Q: What is the target, and where does the binder sit on it?

A: It is a Knr4/Smi1-like domain-containing protein from an unclassified Methylomonas, possibly just one domain of it. The site is made largely of loops, flanked by helix and strand residues, and mixes aromatic, aliphatic and acidic side chains. All structures and binding effects here are computed estimates, and none has been tested experimentally.

Q: The target sequence is: MRERAMETEIIESAVPLSESDIERIEERIGIKLPSELKMFLLKSNGGKPKPDTVCFEGEYFDSVAFFYGEEFRSYVSDLILSTENYRDLIPGHYLPFGESLGGNVYCLSLKDEDYGAVYYWDHEMANYDGEPWEENMTKLSNALSEFIDGLHEECA

The starting design, a 66-residue minibinder, is: MTKEERFLKDQGFKLANRYYAEKLGGDDVDLEEAYQYAKEDYPDEVEEIFENPSEEALEKFREILK

Backbone model:
């Protein structure tokens, strides 16, 4: 194990959410937040990771522009609104939690088989003409903490 | 409005928000406020992209988002 590793910093977060804020969000969206997302929001209400690069299979894949939170002044990064906006575009067993600059979406799996795993929704391959499908979903990590800790300044 | 058109229009609002947040010194500007700034400053562009998206305008946004 490395003695000194670069830790991912979350910058530009809003005021951390309380437990009661989390409960209100869960009631509003009808979904219990995975425990790692809840813990993240209690510590960092949205924000931007530094470093921000997602590597997949050793190669540059995309970057994280921001994580969702609850910000009254910015609807762009709002978790509740994003969940509502993507309800008919992303399969319902995924919970959006962040975005790339290009409009691709990072999600947590709500499926029993890999609950809490991190997936990526590719907007270019989405099914705009019917029910959301799995064809444009890519599994990136087994857990949110693994995903965040795995962010780089550059790959390989 | 199709689901794709709604998605691309939402991306346009996000782009406007980022642009006007930068222009206003990095303060957060909500999506509706950014839209009003864009509408005031670029009324023809707003009409084409945000209010009456054409296939040509939508294709431009697809290219930007690649």
């Amino acid at each position: 194990m490395r003695e000194r590793a670069m830790e991912t910093e979350i910058i530009e977060s809003a005021v951390p959410l309380s437990e009661s804020d989390i409960e209100r969000i869960e009631e509003r969206i009808g979904i219990k937040l995975p425990s790692e997302l809840k813990m993240f929001l209690l510590k960092s209400n949205g924000g931007k990771p530094k470093p921000d690069t997602v590597c997949f299979e050793g190669e540059y894949f995309d970057s994280v522009a921001f994580f969702y939170g609850e910000e009254f002044r910015s609807y762009v990064s709002d978790l509740i609104l994003s969940t509502e906006n993507y309800r008919d575009l992303i399969p319902g067993h995924y919970l959006p939690f962040g975005e790339s600059l290009g409009g691709n979406v990072y999600c947590l799996s709500l499926k029993d088989e890999d609950y809490g795993a991190v997936y990526y929704w590719d907007h270019e391959m989405a099914n705009y003409d019917g029910e959301p499908w799995e064809e444009n979903m890519t599994k990136l990590s087994n857990a949110l903490s693994e995903f965040i800790d795995g962010l780089h300044e550059e790959c390989a | 409005m199709t689901k794709e058109e709604r998605f691309l229009k939402d991306q346009g609002f996000k782009l406007a928000n980022r642009y006007y947040a930068e222009k206003l010194g990095g303060d957060d500007v909500d999506l509706e406020e950014a839209y009003q700034y864009a509408k005031e400053d670029y009324p023809d562009e707003v009409e084409e992209i945000f209010e009456n998206p054409s296939e040509e305008a939508l294709e431009k946004f697809r290219e930007i988002l690649k």

How do they meet?

A: Mostly through the binder's first helix, which runs from target Asp88 and Tyr128 toward Val76. The second and fourth helices also touch the target.

Q: What does p.Lys3Gln, in the binder's first helix, do?

A: It is strongly disfavored by the calculation and is dropped. Lys3 hydrogen-bonds to the backbone of target Asp88 and Gly130 and lies against Leu89 and Tyr128. With glutamine, no reliable binding arrangement emerges. A shorter, neutral side chain probably cannot replace lysine's reach and charge.

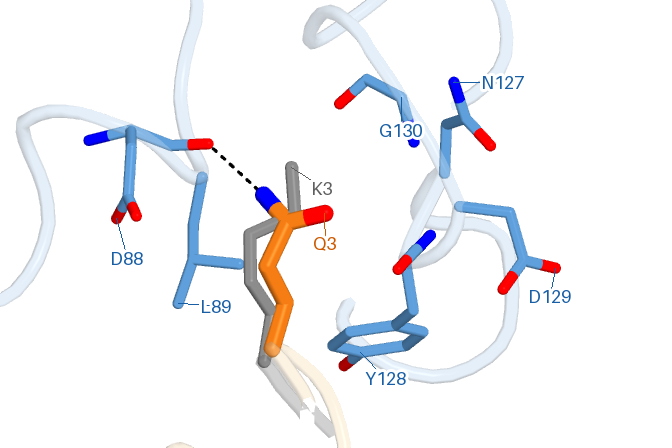
The p.Lys3Gln site near target Asp88, Tyr128 and Gly130, with the old side chain gray, the new one orange and target residues blue. The close-ups each come from a single predicted structure, whose polar contacts are dashed; only those that persist from model to model count as bonds in the text.

Q: And p.Glu55Arg, in the fourth helix?

A: This mutant is predicted to improve binding and becomes the running best. Glu55 has no lasting contact, whereas arginine hydrogen-bonds to the backbone of target Glu124. Binder Leu31 also gains contact with target Val76. A positive side chain plausibly suits the acidic neighborhood better.

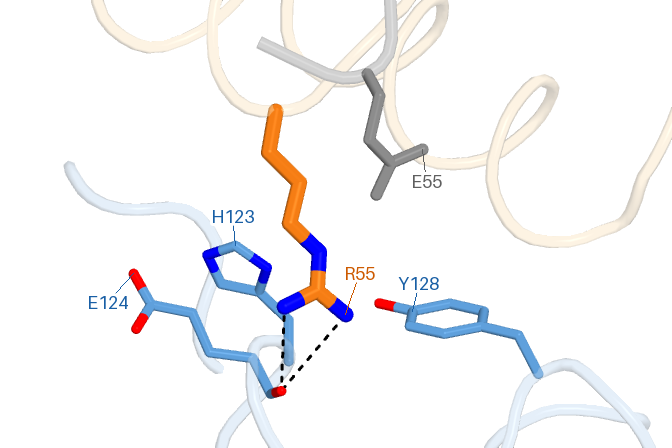
The p.Glu55Arg site with target His123, Glu124 and Tyr128, the old binder superimposed on the new pose.

Q: What about p.Phe7Leu, in the first helix?

A: It is predicted to be very damaging, so Phe7 stays. The ring nestles among target Tyr86, Leu89, Trp121, His123 and Tyr128. Leucine loses Leu89 and His123, suggesting that it underfills this largely aromatic pocket.

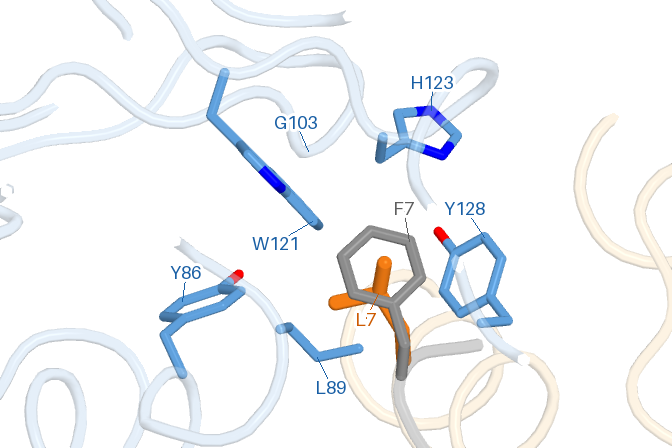
The p.Phe7Leu site among target Tyr86, Leu89, Trp121, His123 and Tyr128.

Q: How does p.Glu4Trp, a turn earlier, fare?

A: It is predicted to be tolerated, without benefit, and is not kept. Glu4 rests against target Tyr128, and tryptophan reaches His123 as well. Binder Arg55 gains a salt bridge to target Glu124, but binder Phe7 and Leu31 lose touch with target Leu89 and Val76, respectively. These changes may cancel out.

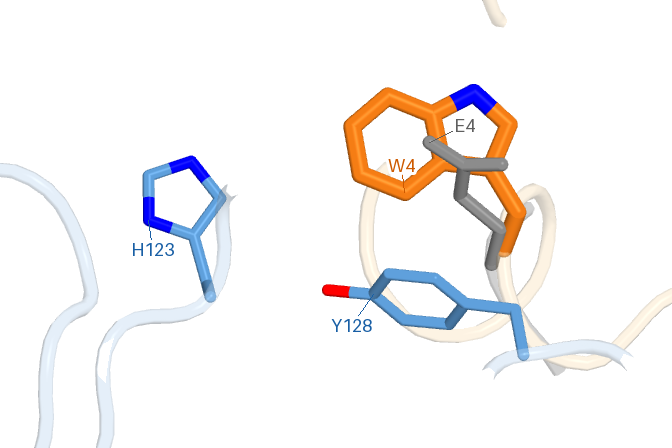
The p.Glu4Trp site with target His123 and Tyr128.

Q: What happens with p.Lys3Tyr?

A: It is expected to hurt badly, and Lys3 remains. The model finds no dependable placement for the binder. A rigid, uncharged ring seems a poor substitute for a flexible chain offering a positive tip to the backbone of target Asp88 and Gly130.

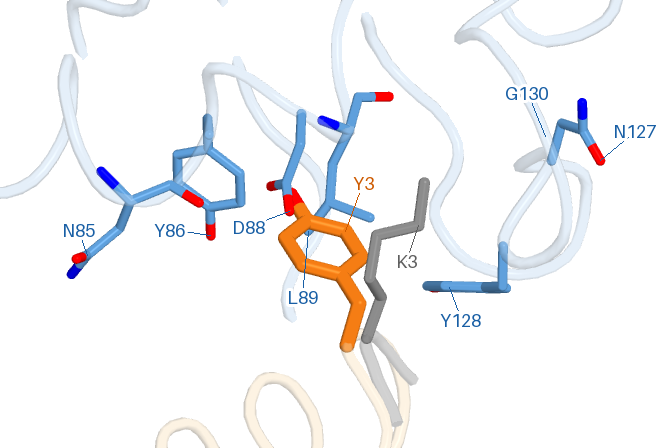
The p.Lys3Tyr mutant superimposed on the earlier design's pose, near target Asp88, Tyr128 and Gly130.

Q: And p.Asn17Val, farther along the first helix?

A: The calculation favors it, and it joins Arg55 in the running best. Asn17 only grazes target Tyr75 and Val76, while valine settles against Val76, a likely better match for that nonpolar side chain. Elsewhere, binder Phe13 meets target Tyr75 and binder Arg55 hydrogen-bonds to target His123, though binder Leu31 leaves Val76. The gain may therefore be partly indirect.

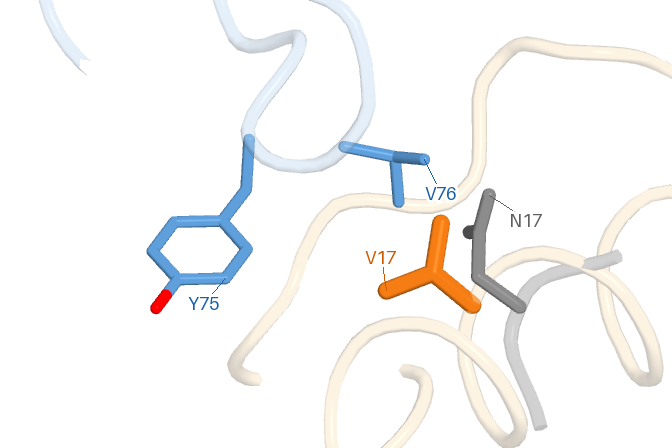
The p.Asn17Val site with target Tyr75 and Val76.

Q: What does p.Asp10Met do in the middle of that helix?

A: Predicted binding hardly changes, and Asp10 is retained. Methionine gives up aspartate's hydrogen bond to target Tyr75 and merely brushes Asn85. Binder Phe13 also loses Tyr75, so neither contact appears essential.

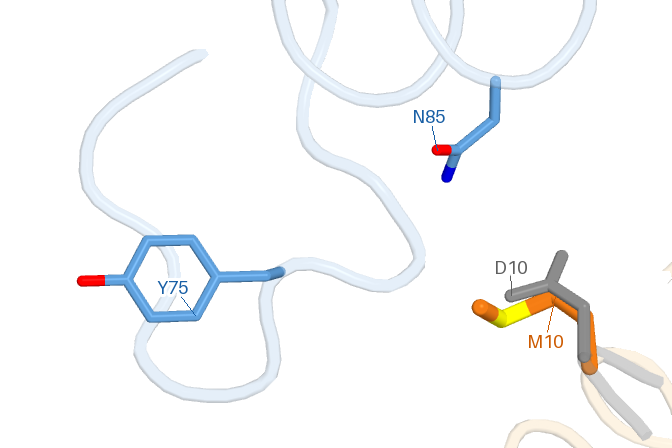
The p.Asp10Met site with target Tyr75 and Asn85.

Q: What about p.Arg6Trp, also in the first helix?

A: This mutation is predicted to impair binding and is set aside. Arg6 forms a salt bridge with target Asp88, which tryptophan trades for contact with Asn85 and Leu89. Binder Lys3 and Phe7 also lose some contact with target Asp88 and Leu89, respectively. The added bulk apparently cannot make up for the charge pair and the disturbed neighbors.

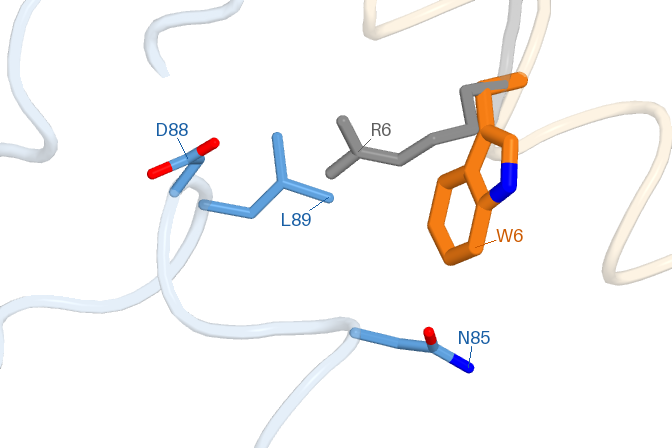
The p.Arg6Trp site with target Asn85, Asp88 and Leu89.

Q: How does p.Phe7Met compare?

A: The calculation heavily disfavors it, leaving the running best unchanged. Methionine keeps target His123 and Tyr128 but loses Tyr86, Leu89 and Trp121. Binder Arg55 shifts from target His123 and Tyr128 to the Glu124 backbone, and binder Gln11 meets target Gly103. As with leucine, hydrophobicity alone seems insufficient without the broad, flat ring.

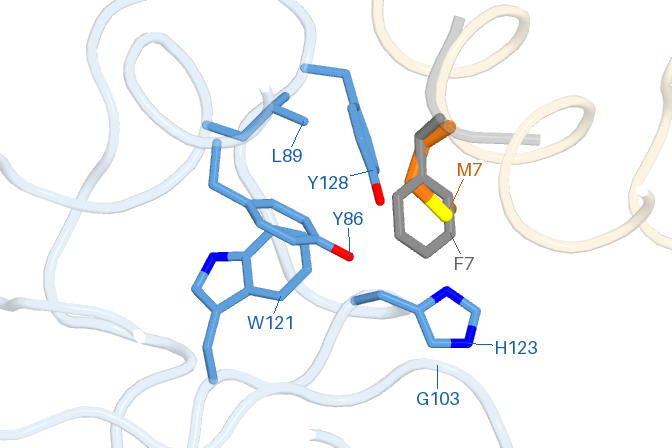
The p.Phe7Met site among target Tyr86, Leu89, Trp121, His123 and Tyr128.

Q: And p.Arg18Met, beside binder Val17?

A: It is expected to help and is carried forward with Val17 and Arg55. Arg18 touches target Phe66 but sits near the similarly positive Lys48. Methionine instead lies against target Val76. Relief of repulsion and the new nonpolar contact may both contribute.

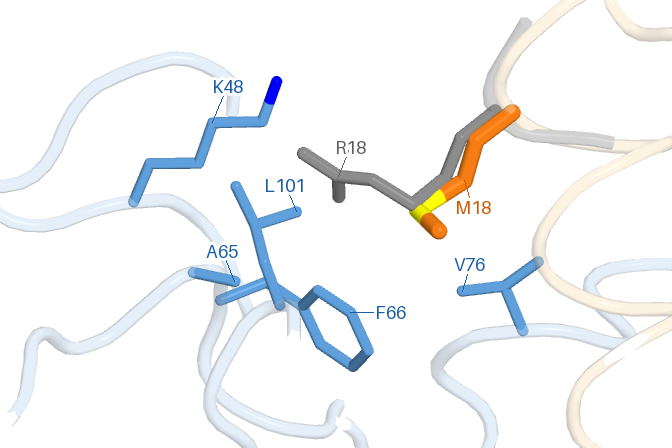
The p.Arg18Met site with target Lys48, Phe66 and Val76.

Q: What does p.Lys3Arg do?

A: The calculation treats it as neutral, so lysine stays. Arginine preserves the backbone hydrogen bonds to target Asp88 and Gly130 and adds another to the Tyr128 backbone, for no evident gain. Set beside glutamine and tyrosine, this suggests that a long, positive side chain is what matters.

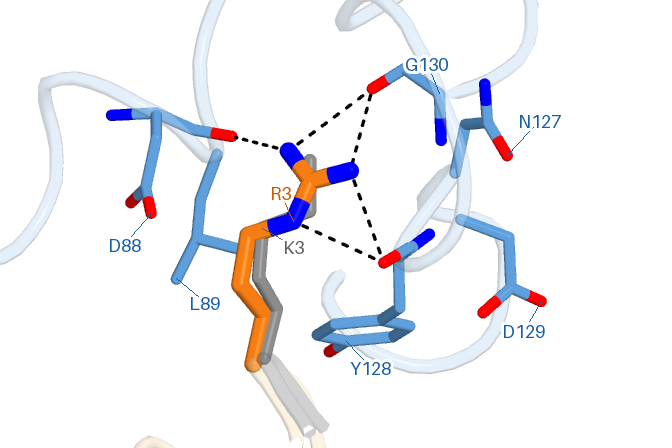
The p.Lys3Arg site with target Asp88, Leu89, Tyr128 and Gly130.

Q: What about p.Leu31Pro, in the second helix?

A: It is predicted to be tolerated but brings no advantage and is not adopted. Both residues touch target Tyr75. Proline often disrupts helices, yet here it seems to supply an adequate nonpolar surface.

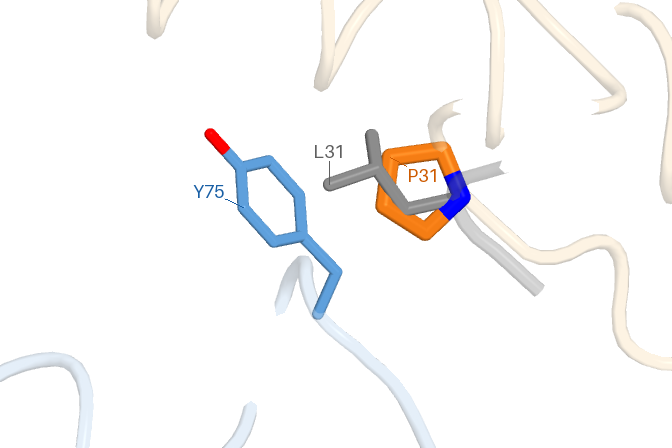
The p.Leu31Pro site with target Tyr75.

Q: How does p.Glu4Leu fare?

A: It is expected neither to help nor to hurt, and Glu4 remains. Leucine rests on target Tyr128 as glutamate does, while binder Arg55 loses its hydrogen bond to that tyrosine. The negative charge at position 4 looks dispensable.

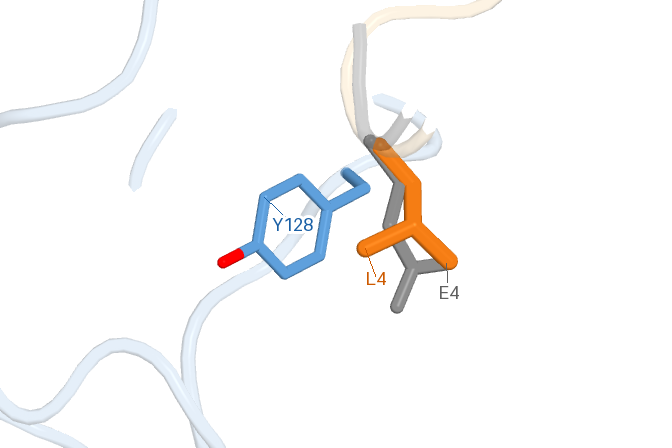
The p.Glu4Leu site with target Tyr128.

Q: And p.Asp10Gln?

A: Binding is predicted to stay about the same, so the mutation is not kept. Glutamine only skims target Tyr75 and Asn85, losing the hydrogen bond to Tyr75. As with methionine, that bond appears to contribute little.

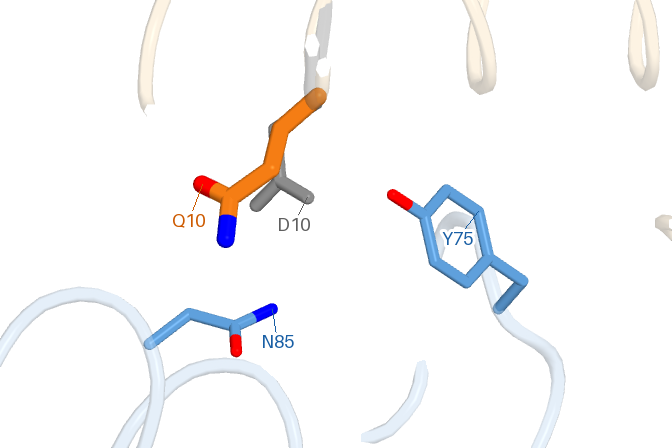
The p.Asp10Gln site with target Tyr75 and Asn85.

Q: What happens with p.Glu4Phe?

A: The calculation shows no real preference, and the running best stands. Phenylalanine keeps the contact with target Tyr128, and binder Arg55 again loses its hydrogen bond there. An aromatic partner for the tyrosine seems to offer no net gain, as tryptophan also suggests.

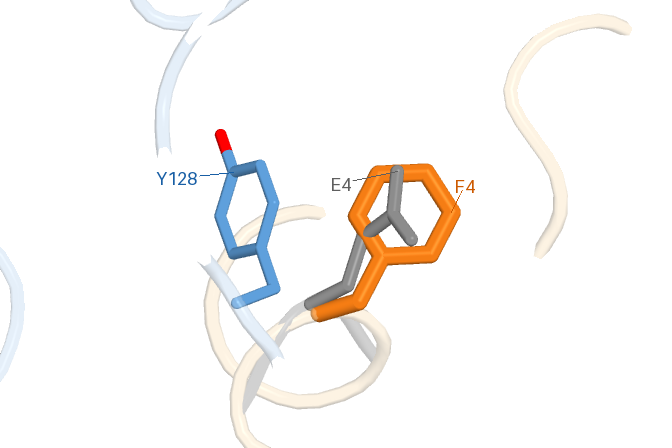
The p.Glu4Phe site with target Tyr128.

Q: What about p.Lys3Thr?

A: It is predicted to impair binding severely and is discarded. No trustworthy pose emerges. Threonine is short and uncharged, and probably cannot reach the backbone of target Asp88 and Gly130 as lysine and arginine do.

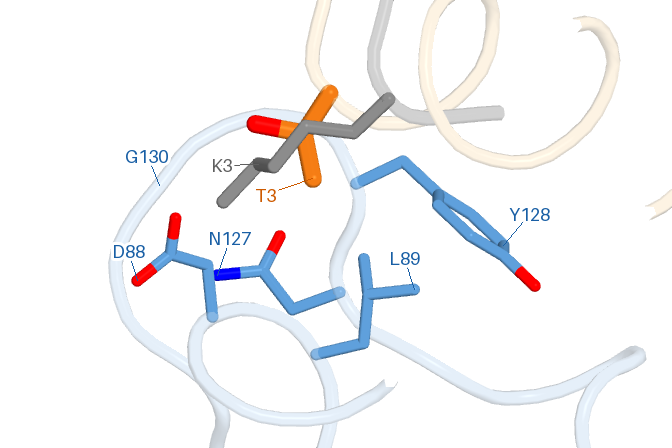
The p.Lys3Thr site near target Asp88, Tyr128 and Gly130.

Q: Which design is best overall?

A: The one combining p.Glu55Arg, p.Asn17Val and p.Arg18Met. It is predicted to bind far better than the starting design, with a confidently modeled interface. Its sequence is: MTKEERFLKDQGFKLAVMYYAEKLGGDDVDLEEAYQYAKEDYPDEVEEIFENPSREALEKFREILK

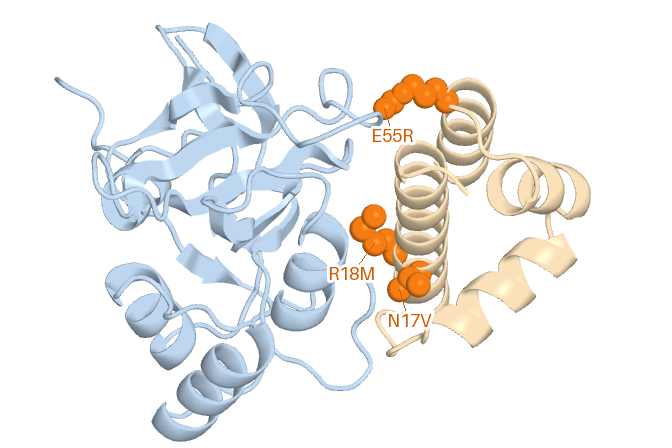
The whole final complex, with the target pale blue, the binder pale orange and the side chains that differ from the start as orange spheres.

Q: What does this target want from a binder?

A: The predictions favor a first helix anchored by lysine or arginine at position 3, addressing the backbone of target Asp88 and Gly130, and phenylalanine at 7, filling the pocket around Tyr86, Trp121 and Tyr128. Arginine at 6, paired with target Asp88, is preferred over tryptophan.

They also favor nonpolar side chains at binder positions 17 and 18 against target Val76, and arginine at 55 beside His123 and Glu124. Binder positions 4, 10 and 31 accept the substitutions tried without gain. Binder Lys14 forms a salt bridge with target Glu99, and binder Arg62 hydrogen-bonds to the target Leu101 backbone, but their importance is untested.

On these predictions, the things to avoid are uncharged residues at binder position 3, aliphatic replacements for the ring at 7, losing the charge pair at 6, an acid at 55 and a positive charge at 18, near target Lys48.